# Designing a minibinder against a HEAT repeat protein from Marinilabiliaceae

A lone tyrosine, set in a loop between helices, stood out among the acidic and hydrophobic side chains of this site. The target was a HEAT repeat-containing protein from Marinilabiliaceae, possibly just one domain of it, and the binder had 75 residues. Structures and mutation effects were all inferred by computation, not measured.

Target sequence: MNGEVEYFYDMNEEELFQKIESCNSKQQALFLAGHIAKNKPLIELIFALMEDPKHKKAWKAAWVLDHIYQDNPNLINTYVNKMINLFMLSDNDSTRRILGKLLSFYDITEKVDGNFVNTCFDLLQHESVAVAVKVHAMQLLFNISQTYPELRAELKLIIEEQTNNNTIAFKARAKRLLRKL

Starting binder: MKKKEDREEIEKLFNEIQKYVKELPEKNPNSSIYLPAPLRTYKRLAKKNGNIKAVLEAAKDFYRYVKAEYRKYKR

Predicted structure:
Amino acid sequence: MNGEVEYFYDMNEEELFQKIESCNSKQQALFLAGHIAKNKPLIELIFALMEDPKHKKAWKAAWVLDHIYQDNPNLINTYVNKMINLFMLSDNDSTRRILGKLLSFYDITEKVDGNFVNTCFDLLQHESVAVAVKVHAMQLLFNISQTYPELRAELKLIIEEQTNNNTIAFKARAKRLLRKL
Amino acid sequence: MKKKEDREEIEKLFNEIQKYVKELPEKNPNSSIYLPAPLRTYKRLAKKNGNIKAVLEAAKDFYRYVKAEYRKYKR
């Protein structure tokens, strides 16, 4: 297995995209993530894929990135600002879900501005947004509210409004956060 | 009706908040009062005719916060 990837990083963006898109199982994604993690230029290329408008379906790149994070977060720590920007610009629910989860593990308070906060509130309130994205937006706003307590009243009212007629997953996260608000 | 009075009060409050928000810088690293989202959110929640009293109380708290920040900024 290890010897098969020693021909290293000559892979271009399109070749990497094709390898990522061929992943159809967790085991395949973990295998690819393990090889990408050993080659920093390939990590950079994952971010280039997600930023490229012609690869709008590259949510699997975020999925591979999530596996790299789970194995060695230190490889991802320097890309928090890129993840913030991609989260803000993405119109893909799968990419936003994964990036929102990853960002919730970092203290991003001093790296974000009011536009990020407003986007998280908009995502939480928008009827067409996937529930998993809303759950992470709620968590991100809660994390930021530890430094900016003036956000707590707004967040509480929105969570209470949104909890009615929502999923078990949403209600469970809402219950935990409302206790602390 | 009490709900009508609350709506009239909250609309007056929104106008007062808007005046202060317009005069503050768009960014303040020490607070989120320069963010338009709280005012926009409270306006939306008030329209839904849900718990307008809770929205009114939250907006009153926000207004007190904005006034305190305005006084600090104009200093």

In the starting model, binder helix 2 made most of the contacts, touching target residues Asn118, Asp122, Gln125, Glu154, Leu157, Ile158 and Glu161. The binder's Ser32, in a loop, and Tyr65, in helix 3, hydrogen-bonded to target Glu150. Each variant was made from the best design so far, and all mutations were in the binder.

## Leu45 to Phe

With Leu45 to Phe, the predicted interface was likely worse than that of the starting design. The leucine, in helix 2, had rested against target Leu157 and Glu161. The variant could not be placed with confidence, so a poor fit of the larger, flatter ring was only a guess.

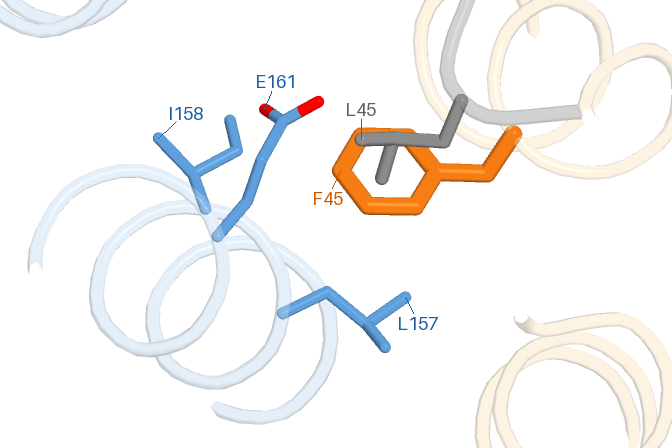
Leu45 to Phe near target Leu157, Ile158 and Glu161, with the old side chain gray, the new one orange and target residues blue. Throughout, dashed lines are the polar contacts of just the one model drawn; only those that persist from model to model count as bonds in the text.

## Tyr42 to Phe

Modeling suggested that, upon mutation of Tyr42 to Phe, the binder lost affinity. This helix 2 tyrosine had lain against target Glu154 and Leu157. Only a hydroxyl was removed, and with no reliable model of the new complex, the loss went unexplained.

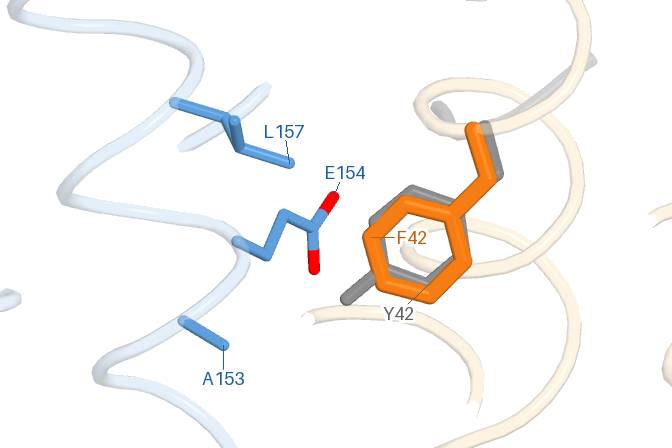
Tyr42 to Phe beside target Ala153, Glu154 and Leu157.

## Tyr34 to Phe

Tyr34 to Phe was predicted to be roughly affinity-neutral. The tyrosine, early in helix 2, had made no consistent contact, whereas phenylalanine reached target Val117, Tyr148 and Leu151. That hydrophobic patch plausibly suited a plain ring, but binder Lys48 stopped packing against target Glu161, and the mutation was not kept.

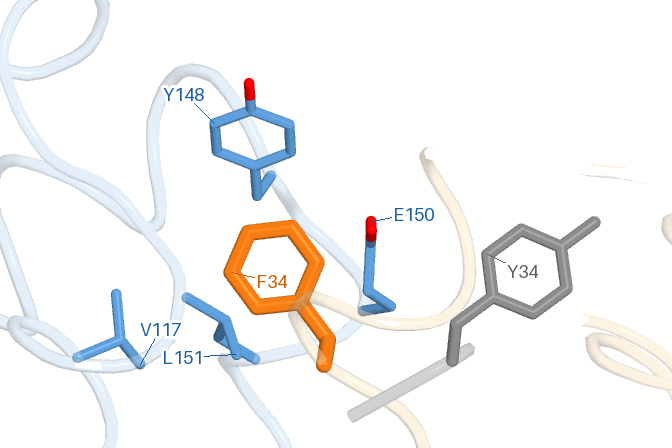
Tyr34 to Phe near target Val117, Tyr148, Glu150 and Leu151, with the old binder laid onto the new pose.

## Ala37 to Asn, Arg44 to Ser and Ala58 to Phe

Combining Ala37 to Asn, Arg44 to Ser and Ala58 to Phe gave a computed interface likely poorer than that of the best design so far. In helix 2, Ala37 had touched target Asn118, while Arg44 had hydrogen-bonded to Gln125 and formed a salt bridge with Glu161. Ala58, in helix 3, had only grazed target Ala153 and Leu157. No dependable pose emerged, and no single mutation could be blamed.

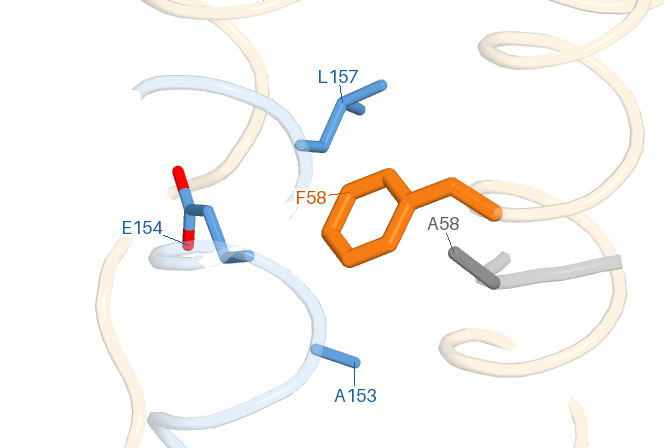
Ala58 to Phe beside target Ala153, Glu154 and Leu157.

## Pro38 to Ile

On changing Pro38 to Ile, the binder lost predicted affinity. The proline, in helix 2, had sat against target Glu154. The isoleucine's position remained uncertain, so contacts offered no explanation.

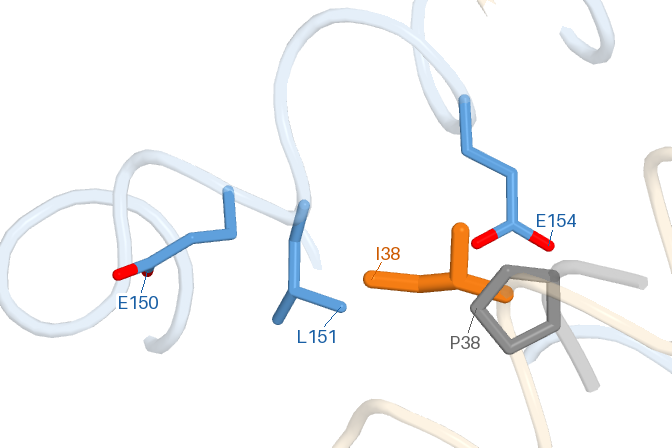
Pro38 to Ile near target Glu150, Leu151 and Glu154.

## Pro38 to Val

Pro38 to Val was computed to be affinity-reducing. This smaller branched residue also left no clear pose. Perhaps the starting arrangement depended on how proline shaped the helix where it met target Glu154.

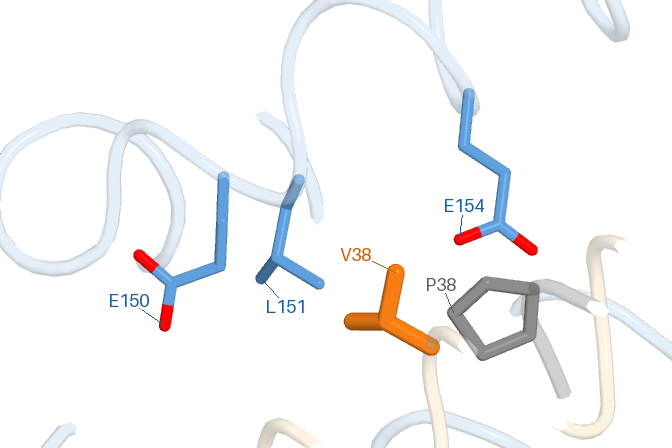
Pro38 to Val near target Glu150, Leu151 and Glu154.

## Ala58 to Met

The modeled interface for Ala58 to Met likely fell short of the best design so far. Methionine might have extended alanine's faint contact with target Ala153 and Leu157, but the binder's placement became uncertain. Together with the variant carrying phenylalanine here, this hinted at limited room.

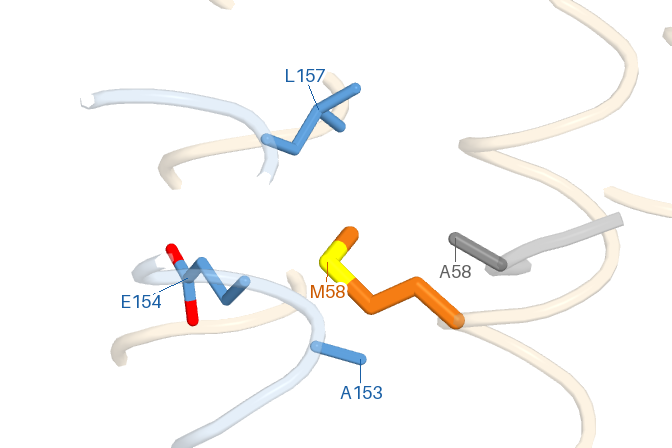
Ala58 to Met beside target Ala153, Glu154 and Leu157.

## Arg44 to Gln

Modeling indicated that Arg44 to Gln cost the binder affinity. Glutamine could in principle have hydrogen-bonded to target Gln125, but it lacked the charge for arginine's salt bridge with Glu161. Like the serine variant, it gave no trustworthy pose, consistent with a need for positive charge here.

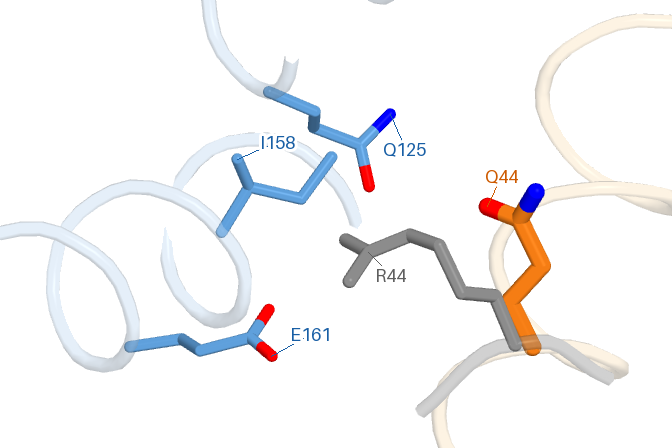
Arg44 to Gln near target Gln125, Ile158 and Glu161.

## Thr41 to His

The prediction classed Thr41 to His as affinity-reducing. The threonine, in helix 2, had hydrogen-bonded to target Glu154 and touched Ile158. No convincing complex was found, possibly because a rigid ring could not reproduce that geometry. The starting design remained the best so far.

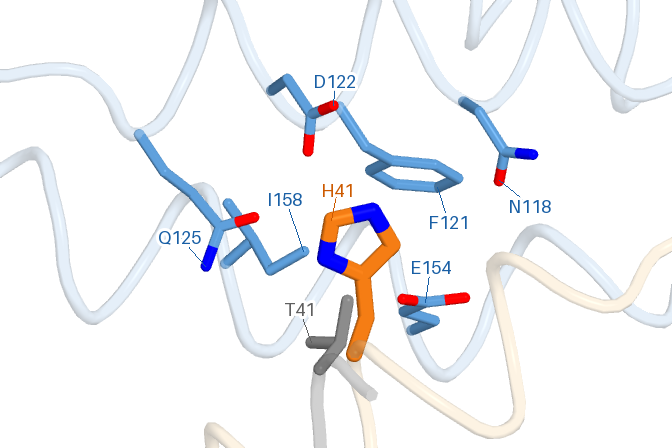
Thr41 to His amid target Asn118, Phe121, Asp122, Gln125, Glu154 and Ile158.

## Ile33 to Lys, Tyr34 to Phe and Tyr42 to Phe

With Ile33 to Lys, Tyr34 to Phe and Tyr42 to Phe together, the predicted interface was likely far better than that of the best design so far. All three were carried forward.

Ile33, in the loop before helix 2, had lacked a stable contact. Lysine formed a salt bridge with target Glu110, hydrogen-bonded to the backbone of Thr109 and Val112, and lay against Tyr148. Its amine suited the oxygen atoms there, and its carbon chain suited the ring.

Phe34, replacing a tyrosine with no lasting contact, nestled among target Asp113, Gly114, Val117, Ile144, Tyr148, Glu150 and Leu151, and its backbone hydrogen-bonded to Glu150. Phe42 added target Ala153 to the tyrosine's contacts with Glu154 and Leu157.

The binder also shifted. Its Ala58, Phe62 and Tyr65 gained packing on target Leu157, Glu150 and Pro149, respectively. The Arg40–Asp122 and Arg44–Glu161 salt bridges and the Thr41–Ile158 contact were lost (binder residues first). Neither phenylalanine had helped alone, but lysine was never tested alone, so the credit belonged to the combination.

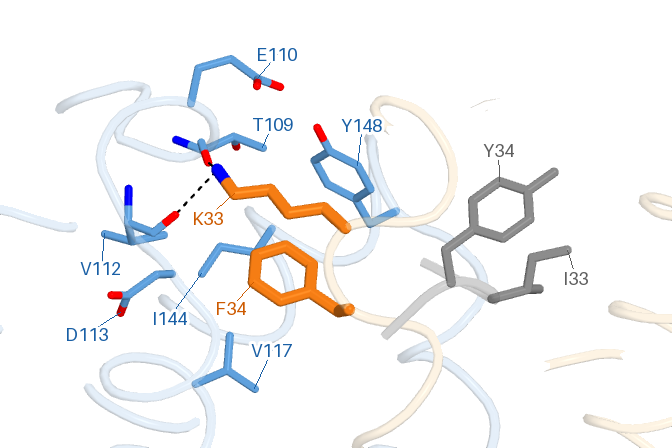
Tyr34 to Phe and Ile33 to Lys near target Thr109, Glu110, Val112, Asp113, Val117, Ile144 and Tyr148, with the old binder laid onto the new pose.

## Tyr65 to Phe

Modeling suggested that, upon mutation of Tyr65 to Phe, the binder lost a great deal of affinity. The ring still touched target Glu150 but no longer Pro149. Binder Lys33 lost its hydrogen bond to the target's Thr109 backbone, while Thr41 regained contact with target Ile158. These modest changes did not readily explain so large a drop.

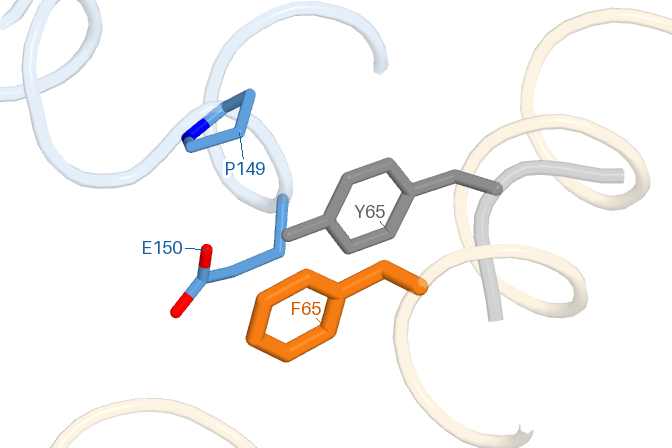
Tyr65 to Phe beside target Pro149 and Glu150.

## Thr41 to Trp

Thr41 to Trp was predicted to be strongly affinity-reducing. Threonine had packed against and hydrogen-bonded to target Glu154, whereas tryptophan left the binding mode unresolved. As with histidine, an inflexible ring seemed hard to accommodate.

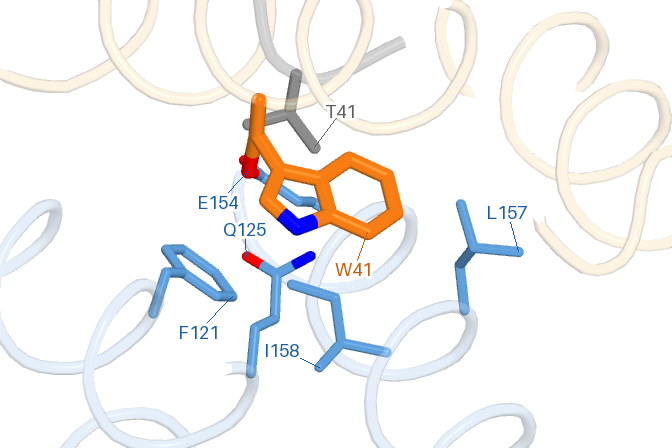
Thr41 to Trp near target Phe121, Gln125, Glu154, Leu157 and Ile158.

## Pro38 to Ile alongside Lys33, Phe34 and Phe42

In this background, Pro38 to Ile gave a computed interface likely better than that of the best design so far, and it was kept. Where proline had touched target Glu154, isoleucine packed against Glu150 and Leu151.

Binder Phe34 traded its Glu150 contacts for target Val112, Ala37 reached target Gly114, and Thr41 moved its packing from target Glu154 to Asn118. Since the same mutation had hurt the starting design, the shifted pose probably let its hydrophobic side chain reach Leu151.

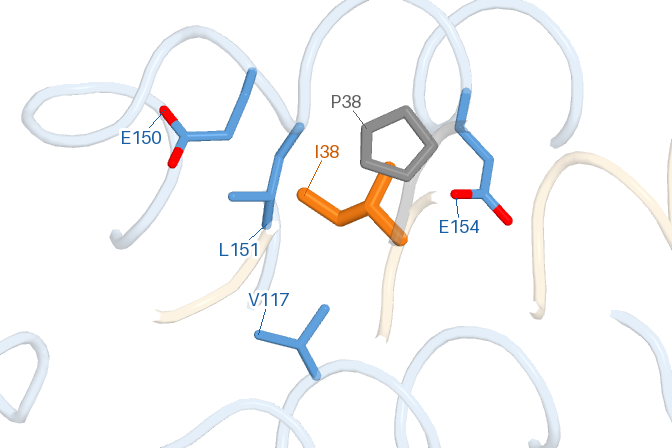
Pro38 to Ile near target Val117, Glu150, Leu151 and Glu154.

## Thr41 to Arg

On changing Thr41 to Arg, the binder gained predicted affinity, making this the best design so far. Threonine had touched target Asn118 and hydrogen-bonded to Glu154. Arginine hydrogen-bonded to Asn118, packed against Phe121 and Glu154, and formed a salt bridge with Glu154.

Its flexible chain and charged tip apparently fitted where rings had not. That seemed to outweigh the loss of binder Phe42's backbone hydrogen bond to Glu154, and of the contacts that binder Leu45 and Val55 had made with target Leu157.

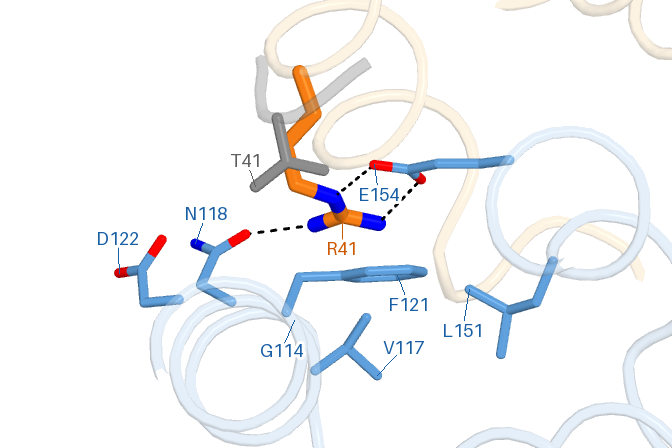
Thr41 to Arg amid target Gly114, Val117, Asn118, Phe121, Asp122, Leu151 and Glu154.

## Tyr65 to Phe alongside Ile38 and Arg41

Here Tyr65 to Phe was computed to be about affinity-neutral, and tyrosine stayed. Phenylalanine gave up a hydrogen bond to target Glu150 but kept the packing on Pro149 and Glu150. The Pro149 contact had vanished in the earlier, damaging case, so ring placement may have mattered more than the hydroxyl.

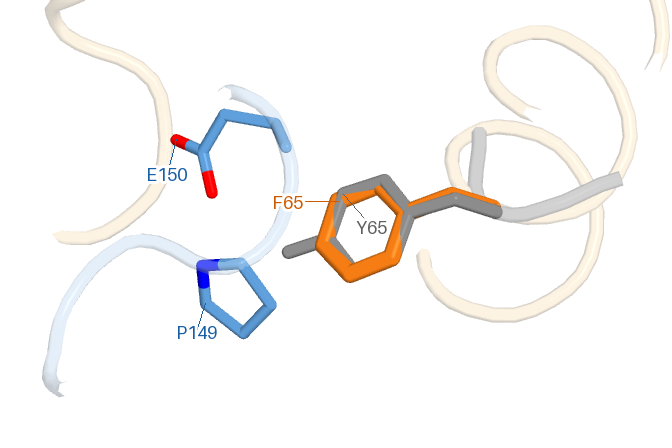
Tyr65 to Phe beside target Pro149 and Glu150.

## What the predictions favored for this target

The best design overall carried Ile33 to Lys, Tyr34 to Phe, Pro38 to Ile, Thr41 to Arg and Tyr42 to Phe. Its interface was confidently modeled and predicted to be far better than the starting one.

Final binder: MKKKEDREEIEKLFNEIQKYVKELPEKNPNSSKFLPAILRRFKRLAKKNGNIKAVLEAAKDFYRYVKAEYRKYKR

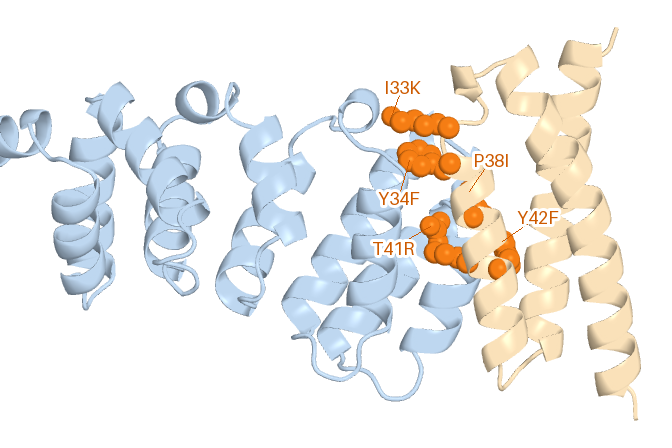
The final complex, with the target pale blue, the binder pale orange and side chains that differ from the start as orange spheres.

The predictions favored a hydrophobic center: binder Phe34 against target Val117, Ile144, Tyr148 and Leu151, Ile38 against Leu151, and Phe42 against Ala153 and Glu154. Around it they favored long, positive side chains, with binder Lys33 at target Glu110 and the nearby backbone, Arg41 at Glu154 and Asn118, and Arg44 at Asp122. Binder Tyr65 was the safer ring for target Pro149 and Glu150.

They disfavored rings at binder position 41 and, in the starting pose, larger residues at 45 and 58 or an uncharged one at 44. Ile38 and Phe42 were each disfavored alone, and appeared in better designs only alongside Lys33 and Phe34.